Side-chain choices for a nanobody against a DUF1905 protein

How does a binder cover exposed aromatic rings and methionines while also accommodating the charged loops beside them? That is the problem posed by this site on a DUF1905 domain-containing protein from Bacteroidota. Every structure here is predicted, and every change in binding is computed from those structures rather than measured.

The target: MISFTTTLLQFAEQGEKTGWTYIEIPADMAEKLKPGNKKSFRVKGKLDNFSIKSVAIMPMGGGRFILAVNAGMRKGIGKRKGAMVKVQLQEDKTEKPFDGDLLACLDDDQEAKAGWDKLTKGHQRYFSTWIESAKTEATKTKRLTMSMKALVKGWGYSEMIRAAKAEKDGL

The starting nanobody: QLQLVESGGGLVQAGGSLRLSCTASGSTALMGWFRQGPGKEREFVAVIMTADGYTYYVDSVKGRFTISRDNAKNTLYLQMNSLKSEDTAVYYCAAAVRESGFTRLYWGKGTRVTVSS

Structure prediction before any mutation:
């Protein structure tokens, strides 16, 4: 857990009252958060008394990072560009949850669950992202069905897509 | 002086797609897109970090917009799919540059996107 006070900054032309609001995390504080790390990572904690979770901080060079202060955070702290804010952060190692409908289907299908469990988290993410991106309920149901059939066969996402394309093309 | 030149705006029907481009004249620490709709404040849309390629989006465009960069051409892209009338705005390219111990901010002139129903 790190704690420091800083000023809300903004990517804006002179005279603008809005834009992308952010805070800078000094290099010494970033080193305490995650020693030796040069890449973006997620944090949790508080801005003043407003709790934040799963927020990315992003490298700006020289060991410094930025944290975007979105509209919800600004409303929660009641502050704008130029105001001082107390920052309390620690690394957030919580992973993004998988699609809820997919997880529900897996709970009901032991063979598909077995295939799913053999995949790395990254390969599991391909299925979840594809299902979540469906624009209609009909498309989501189709993608869930295809995914479950592929998982029963022990296939990954790429194998499922190639097989579906081959079937459509008559190969 | 870093210069940013946007292109690719236009008129498109709802549900359609557009791809915006922005060419930078030099190196940047990050590049991103902002937009200002009619009667609204300018808002953040997306950013891509030069150091690690990490991308970050405002919630309203996740799953519909994709930010990317061609490092060889020093060109930033925004692929906008499933466009909605709410996406109508002037879109601005922005970049942050590390200079002598501080960060300098640069903005393009903007490119207009109109989404009709």
């Amino acid at each position: 857990m790190i704690s420091f006070t800083t000023t809300l900054l903004q990517f804006a032309e002179q005279g603008e009252k809005t834009g992308w609001t952010y805070i800078e995390i000094p290099a010494d504080m970033a080193e305490k958060l995650k020693p030796g790390n040069k890449k973006s990572f997620r944090v949790k904690g508080k801005l003043d008394n407003f709790s934040i979770k799963s927020v990315a901080i992003m490298p700006m060079g020289g060991g410094r990072f930025i944290l975007a202060v979105n509209a919800g955070m600004r409303k929660g702290i009641g502050k704008r560009k130029g105001a001082m804010v107390k920052v309390q952060l620690q690394e957030d190692k919580t992973e993004k949850p998988f699609d809820g409908d997919l997880l529900a289907c897996l709970d009901d299908d032991q063979e598909a669950k077995a295939g799913w469990d053999k995949l790395t988290k990254g390969h599991q993410r391909y299925f979840s992202t594809w299902i979540e991106s469906a624009k209609t309920e009909a498309t989501k149901t189709k993608r869930l069905t295809m995914s479950m059939k592929a998982l029963v066969k022990g296939w990954g996402y790429s194998e499922m897509i190639r097989a579906a394309k081959a079937e459509k093309d008559g190969l | 002086q870093l210069q940013l030149v946007e292109s690719g705006g236009g008129l498109v029907q709802a549900g359609g797609s557009l791809r915006l481009s922005c060419t930078a004249s030099g190196s940047t620490a990050l590049m991103g897109w902002f937009r200002q709709g009619p009667g609204k404040e300018r808002e953040f849309v997306a950013v891509i970090m030069t150091a690690d390629g990490y991308t970050y989006y405002v919630d309203s465009v996740k799953g519909r917009f994709t930010i990317s960069r061609d490092n060889a051409k020093n060109t930033l892209y925004l692929q906008m799919n499933s466009l909605k009338s709410e996406d109508t705005a002037v879109y601005y390219c922005a970049a942050a540059v590390r200079e002598s111990g501080f960060t300098r901010l640069y903005w393009g002139k903007g490119t207009r996107v109109t989404v009709s129903s």

Numbering runs sequentially along each chain, with no antibody scheme. Each design is compared with the baseline, the best sequence so far.

Binder Asp52 touches target Lys39 and Pro59 and hydrogen-bonds to both the backbone and side chain of target Ser40. If you try glycine in place of Asp52, what do you anticipate for binding?

Prediction: A decline, with no reliable bound arrangement. Glycine probably forfeits the hydrogen bonds and loosens the loop.

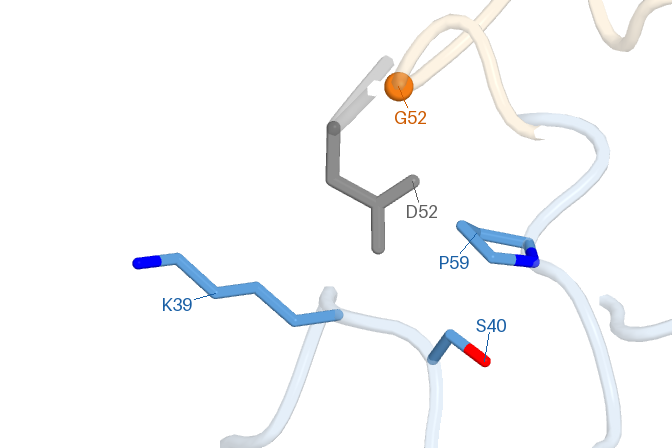
Glycine (orange) replaces binder Asp52 (gray) near target Lys39, Ser40 and Pro59 (blue). Throughout, dashed lines are the polar contacts of just the one model drawn; the text goes by what most predictions agree on, which may be fewer bonds.

Binder Ala29 grazes target Met60, and binder Ala96 rests on target Phe11. Would phenylalanine in place of Ala29, with tyrosine in place of Ala96, mature affinity?

Prediction: No, affinity erodes, and the binder's placement is uncertain. Either new ring might crowd the interface.

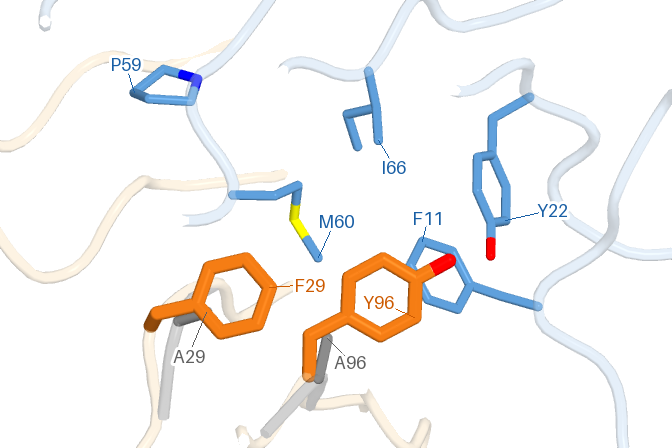
Binder Phe29 and Tyr96, overlaid on the earlier pose near target Phe11, Tyr22 and Met60.

Binder Tyr54 lies against target Ser40, Ala56 and Met58. Does a design with asparagine in place of Tyr54 bind less well than the baseline?

Prediction: Yes, less well. No trustworthy complex emerges, but asparagine may give up the ring's packing without finding a polar partner.

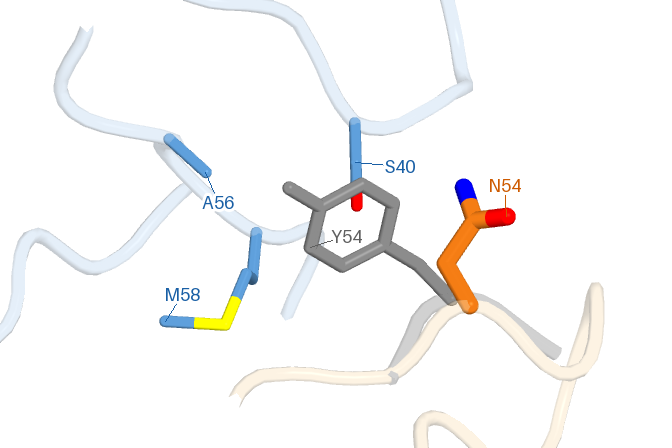
Asparagine replacing binder Tyr54, overlaid on the earlier pose near target Ser40, Ala56 and Met58.

Facing those same target residues, does arginine in place of Tyr54 make the binder less effective?

Prediction: Yes, less effective. Its contacts are uncertain, though a long cation may sit poorly near the target's lysine-bearing loop.

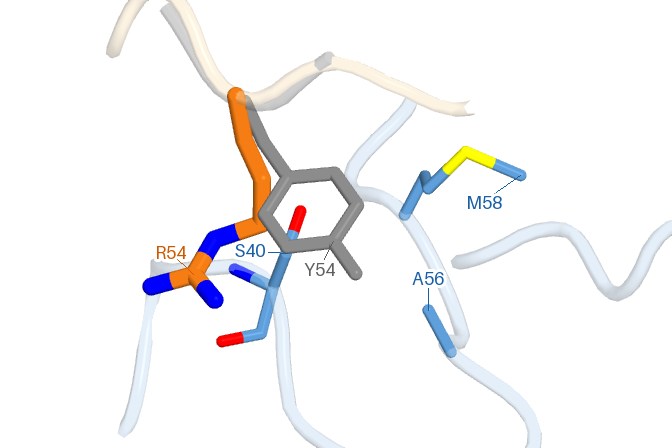
Arginine replacing binder Tyr54, overlaid on the earlier pose near target Ser40, Ala56 and Met58.

Binder Met49 nestles against target Met58. What happens to binding with glycine in place of Met49?

Prediction: It weakens, and the model cannot settle on a complex. Removing the side chain presumably leaves a hydrophobic gap.

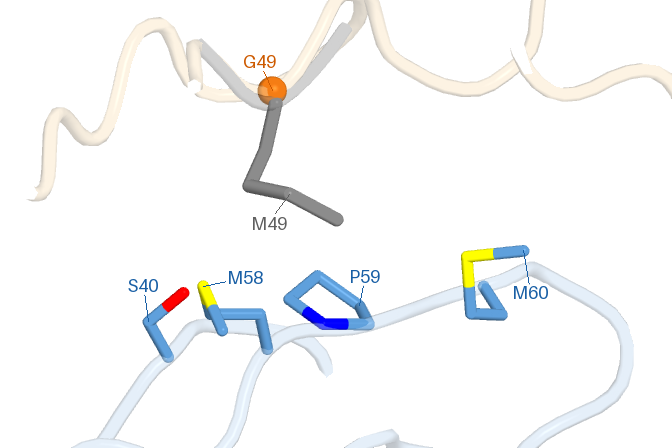
Glycine replacing binder Met49, overlaid on the earlier pose near target Met58, Pro59 and Met60.

Binder Arg98 touches target Met60 and the like-charged Arg64, while binder Tyr54 covers target Ser40, Ala56 and Met58. What do you expect from tryptophan in place of Tyr54 together with lysine in place of Arg98?

Prediction: A decline, without a dependable structure to explain it. Tryptophan may be too bulky, or lysine may lose arginine's packing.

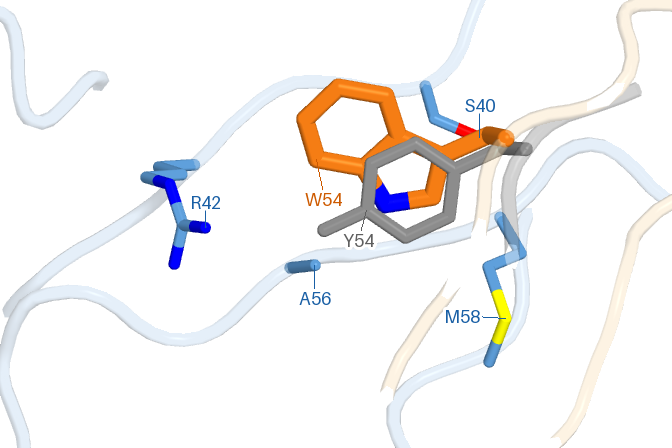
Tryptophan replacing binder Tyr54 near target Ser40, Arg42, Ala56 and Met58.

Binder Val47 meets target Trp20, and binder Tyr56 meets target Met58 and Ala68. Does leucine in place of Val47, plus phenylalanine in place of Tyr56, count as affinity maturation?

Prediction: No, affinity falls, and the binding geometry is unclear. Both mutations look conservative, but the altered branching or the missing hydroxyl could matter.

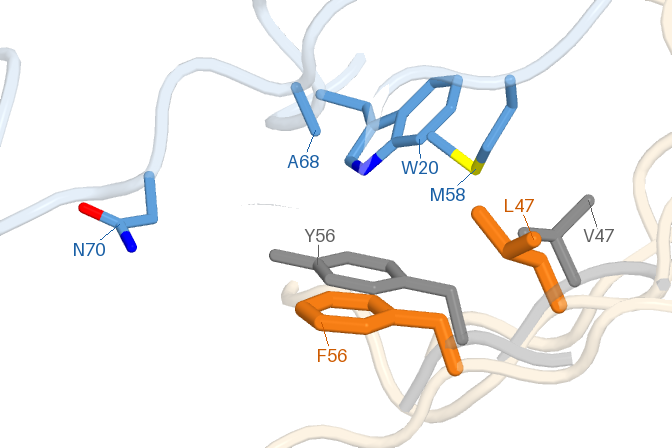
The new binder Leu47 and Phe56 near target Trp20, Met58 and Ala68.

Return to binder Tyr54, set against target Ser40, Ala56 and Met58. With serine in place of Tyr54, does the nanobody bind less well?

Prediction: No, it binds better, and this design becomes the baseline. Ser54 keeps only the Met58 contact, while binder Met49 gains target Ile66. Binder Leu30 loses target Met60, and binder Asp52 loses its bond to the Ser40 side chain. A small residue may let its neighbours settle differently, although size cannot be everything, since asparagine fares worse than tyrosine.

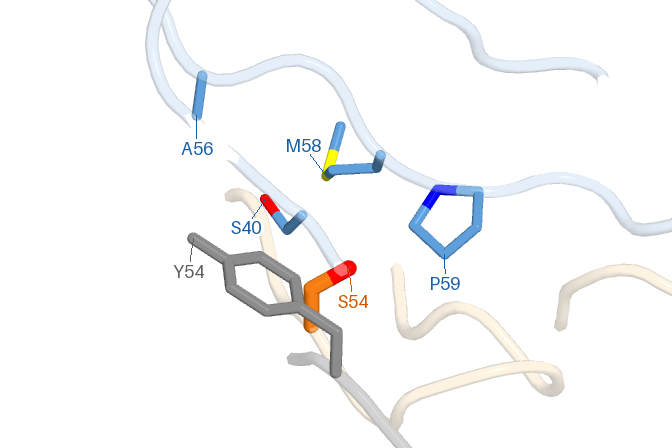
Serine replacing binder Tyr54 near target Ser40, Ala56, Met58 and Pro59.

Binder Leu30 now leans on target Phe11, and binder Ser54 on target Met58. Does glycine in place of Leu30, with arginine in place of Ser54, leave the binder less effective?

Prediction: Yes, far less effective, with no convincing fit. Lost hydrophobic cover could contribute, as could arginine, already unfavorable here alone.

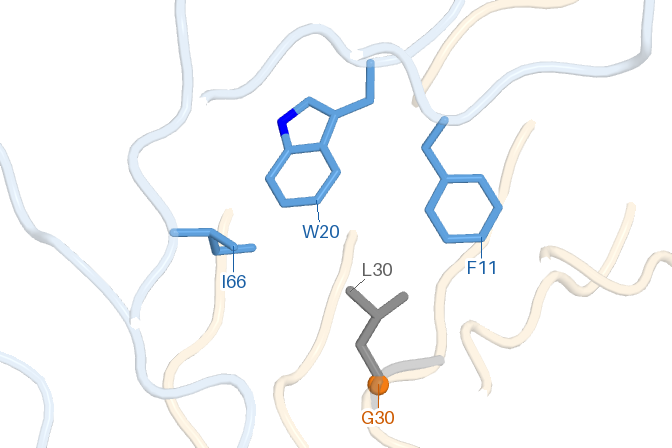
Glycine replacing binder Leu30, overlaid on the earlier pose near target Phe11, Trp20 and Ile66.

Binder Tyr56 spans target Trp20, Met58 and Ala68, whereas binder Ala95 only brushes target Phe11. What happens with arginine in place of Tyr56 and threonine in place of Ala95?

Prediction: Binding gets much weaker, and the complex is poorly defined. Putting charge on a nonpolar patch is a plausible cost, though threonine may share the blame.

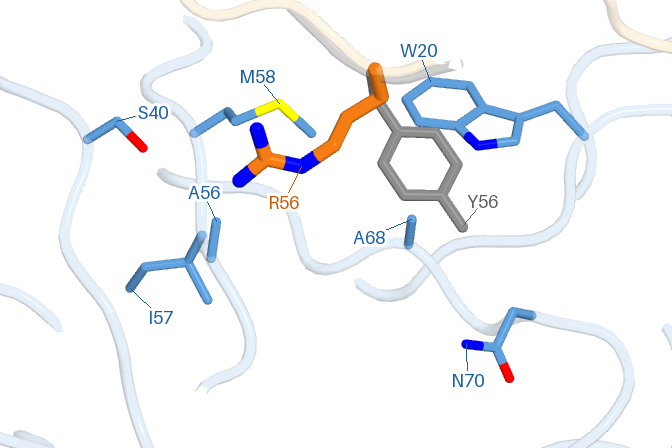
Arginine replacing binder Tyr56, overlaid on the earlier pose near target Trp20, Met58 and Ala68.

Binder Val47 still sits against target Trp20. What do you anticipate from threonine in place of Val47?

Prediction: A steep decline, with no reliable placement. The two side chains are nearly the same shape, so the likely cost is a hydroxyl where a methyl met the ring.

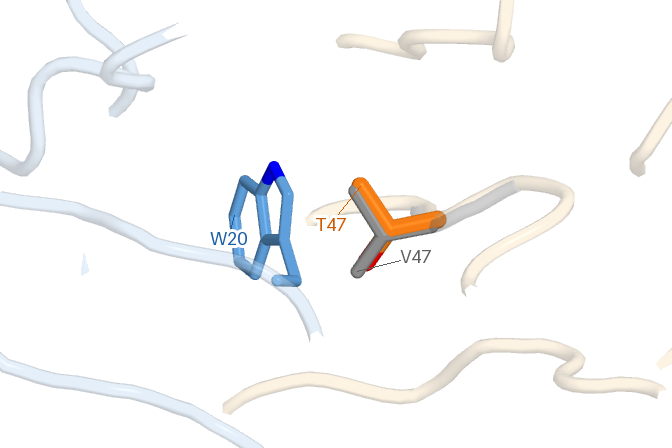
Threonine replacing binder Val47, overlaid on the earlier pose near target Trp20.

Binder Leu30 contacts target Phe11, while binder Asp52 touches target Lys39 and Pro59 and bonds to the Ser40 backbone. Would valine in place of Leu30, with isoleucine in place of Asp52, mature affinity?

Prediction: No, affinity erodes sharply. The new contacts are uncertain, but valine has less reach and isoleucine's side chain cannot hydrogen-bond, so either could hurt.

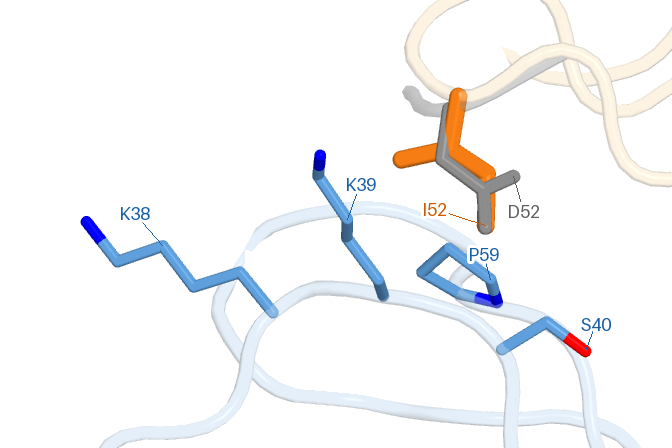
Isoleucine replacing binder Asp52, overlaid on the earlier pose near target Lys39, Ser40 and Pro59.

Binder Thr103 touches target Met60, and binder Leu105 touches target Phe11. Does a design with leucine in place of Thr103 and phenylalanine in place of Leu105 bind less well?

Prediction: No, it binds better, and both mutations enter the baseline. Each position keeps its partner, with Leu103 adding target Tyr22 and Phe105 adding target Gln10, although binder Arg42 stops packing against target Glu13. Broader nonpolar coverage probably helps, but neither mutation can take sole credit.

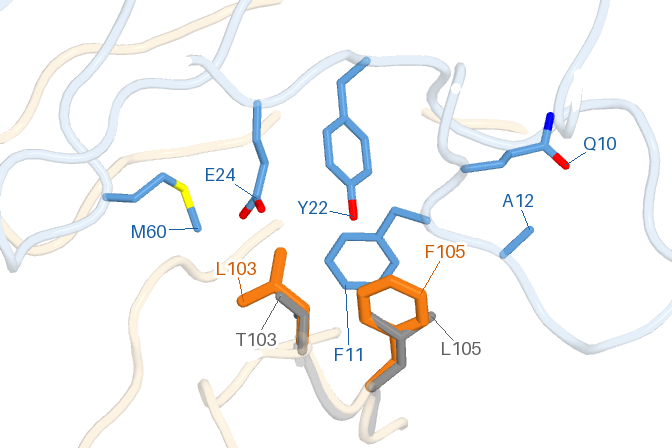
The new binder Leu103 and Phe105 near target Gln10, Phe11, Tyr22 and Met60.

Binder Ala96 offers a single methyl to target Phe11. Does isoleucine in place of Ala96 render the binder less effective?

Prediction: Yes, far less effective. Isoleucine keeps Phe11 and even adds target Met60, so the contacts do not explain the loss. Strain in a tight space is one possibility.

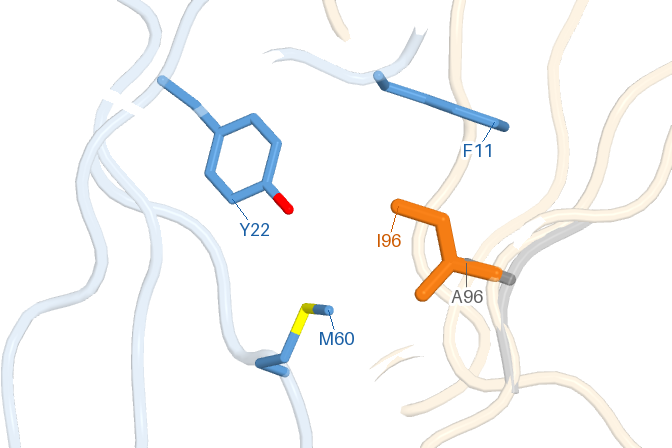
Isoleucine replacing binder Ala96 near target Phe11, Tyr22 and Met60.

Binder Phe102 has no consistent target partner, while binder Phe105 lies against target Gln10 and Phe11. What happens with threonine in place of Phe102 and asparagine in place of Phe105?

Prediction: Binding improves, and the baseline takes both mutations. Thr102 likewise makes no lasting contact, and Asn105 keeps only Phe11. That leaves the gain unexplained, though shedding two rings might alter how the loop sits.

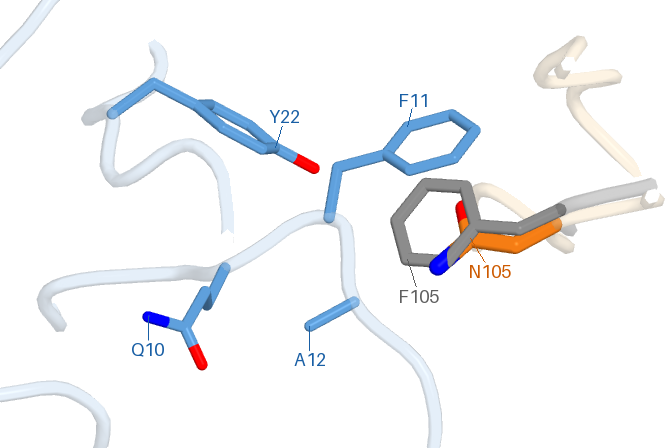
Asparagine replacing binder Phe105 near target Gln10, Phe11, Ala12 and Tyr22.

Binder Leu30 and Asn105 both touch target Phe11. What do you expect from tryptophan in place of Leu30 with isoleucine in place of Asn105?

Prediction: A large decline. Both still meet Phe11, and Trp30 adds target Trp20. However, binder Glu41 and Arg42 lose hydrogen bonds to target Lys17 and Thr18, respectively, and binder Ser54 leaves target Met58. Added bulk may shift the whole nanobody.

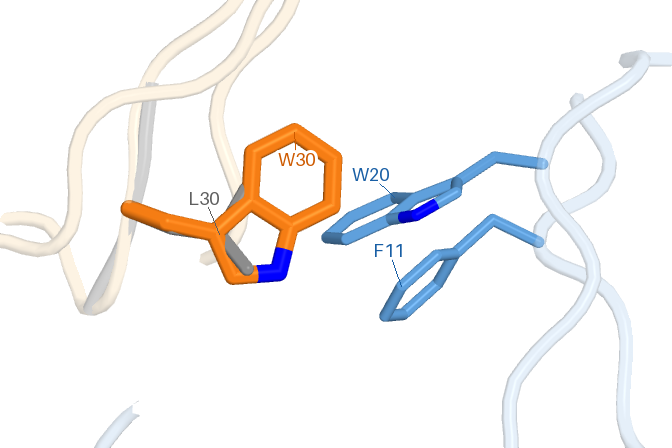
Tryptophan replacing binder Leu30 near target Phe11 and Trp20, with the old binder overlaid on the new pose.

The best design overall carries Ser54, Thr102, Leu103 and Asn105. It is predicted to bind far better than the start, with moderate confidence in the modelled interface.

Its sequence: QLQLVESGGGLVQAGGSLRLSCTASGSTALMGWFRQGPGKEREFVAVIMTADGSTYYVDSVKGRFTISRDNAKNTLYLQMNSLKSEDTAVYYCAAAVRESGTLRNYWGKGTRVTVSS

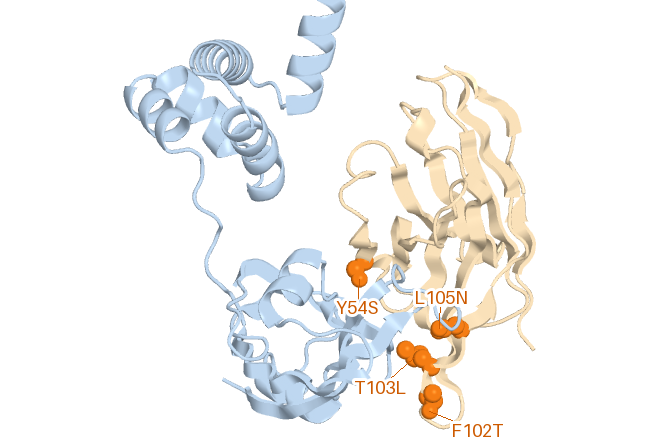
The final complex, with the target pale blue, the binder pale orange and side chains that differ from the start as orange spheres.

So what does this target want? The predictions favor closely fitted, mostly nonpolar cover. Binder Leu30, Ala96 and Trp107 meet target Phe11; binder Phe34, Phe44, Val47 and Tyr56 meet target Trp20; and binder Met49 and Leu103 between them cover target Met58, Met60 and Tyr22. Around that core, the favored design supplies polar partners, with binder Asp52 bonding to the target's Ser40 backbone and binder Arg42 pairing with target Glu13 and Glu16.

On the binder, the predictions also favor serine at 54 and, taken together, threonine at 102 and asparagine at 105. They argue against glycine at 49 or 52, a hydroxyl at 47, asparagine or arginine at 54, and extra bulk at 96. Keeping Leu30 and Tyr56 looks prudent too, although that evidence comes only from paired mutations.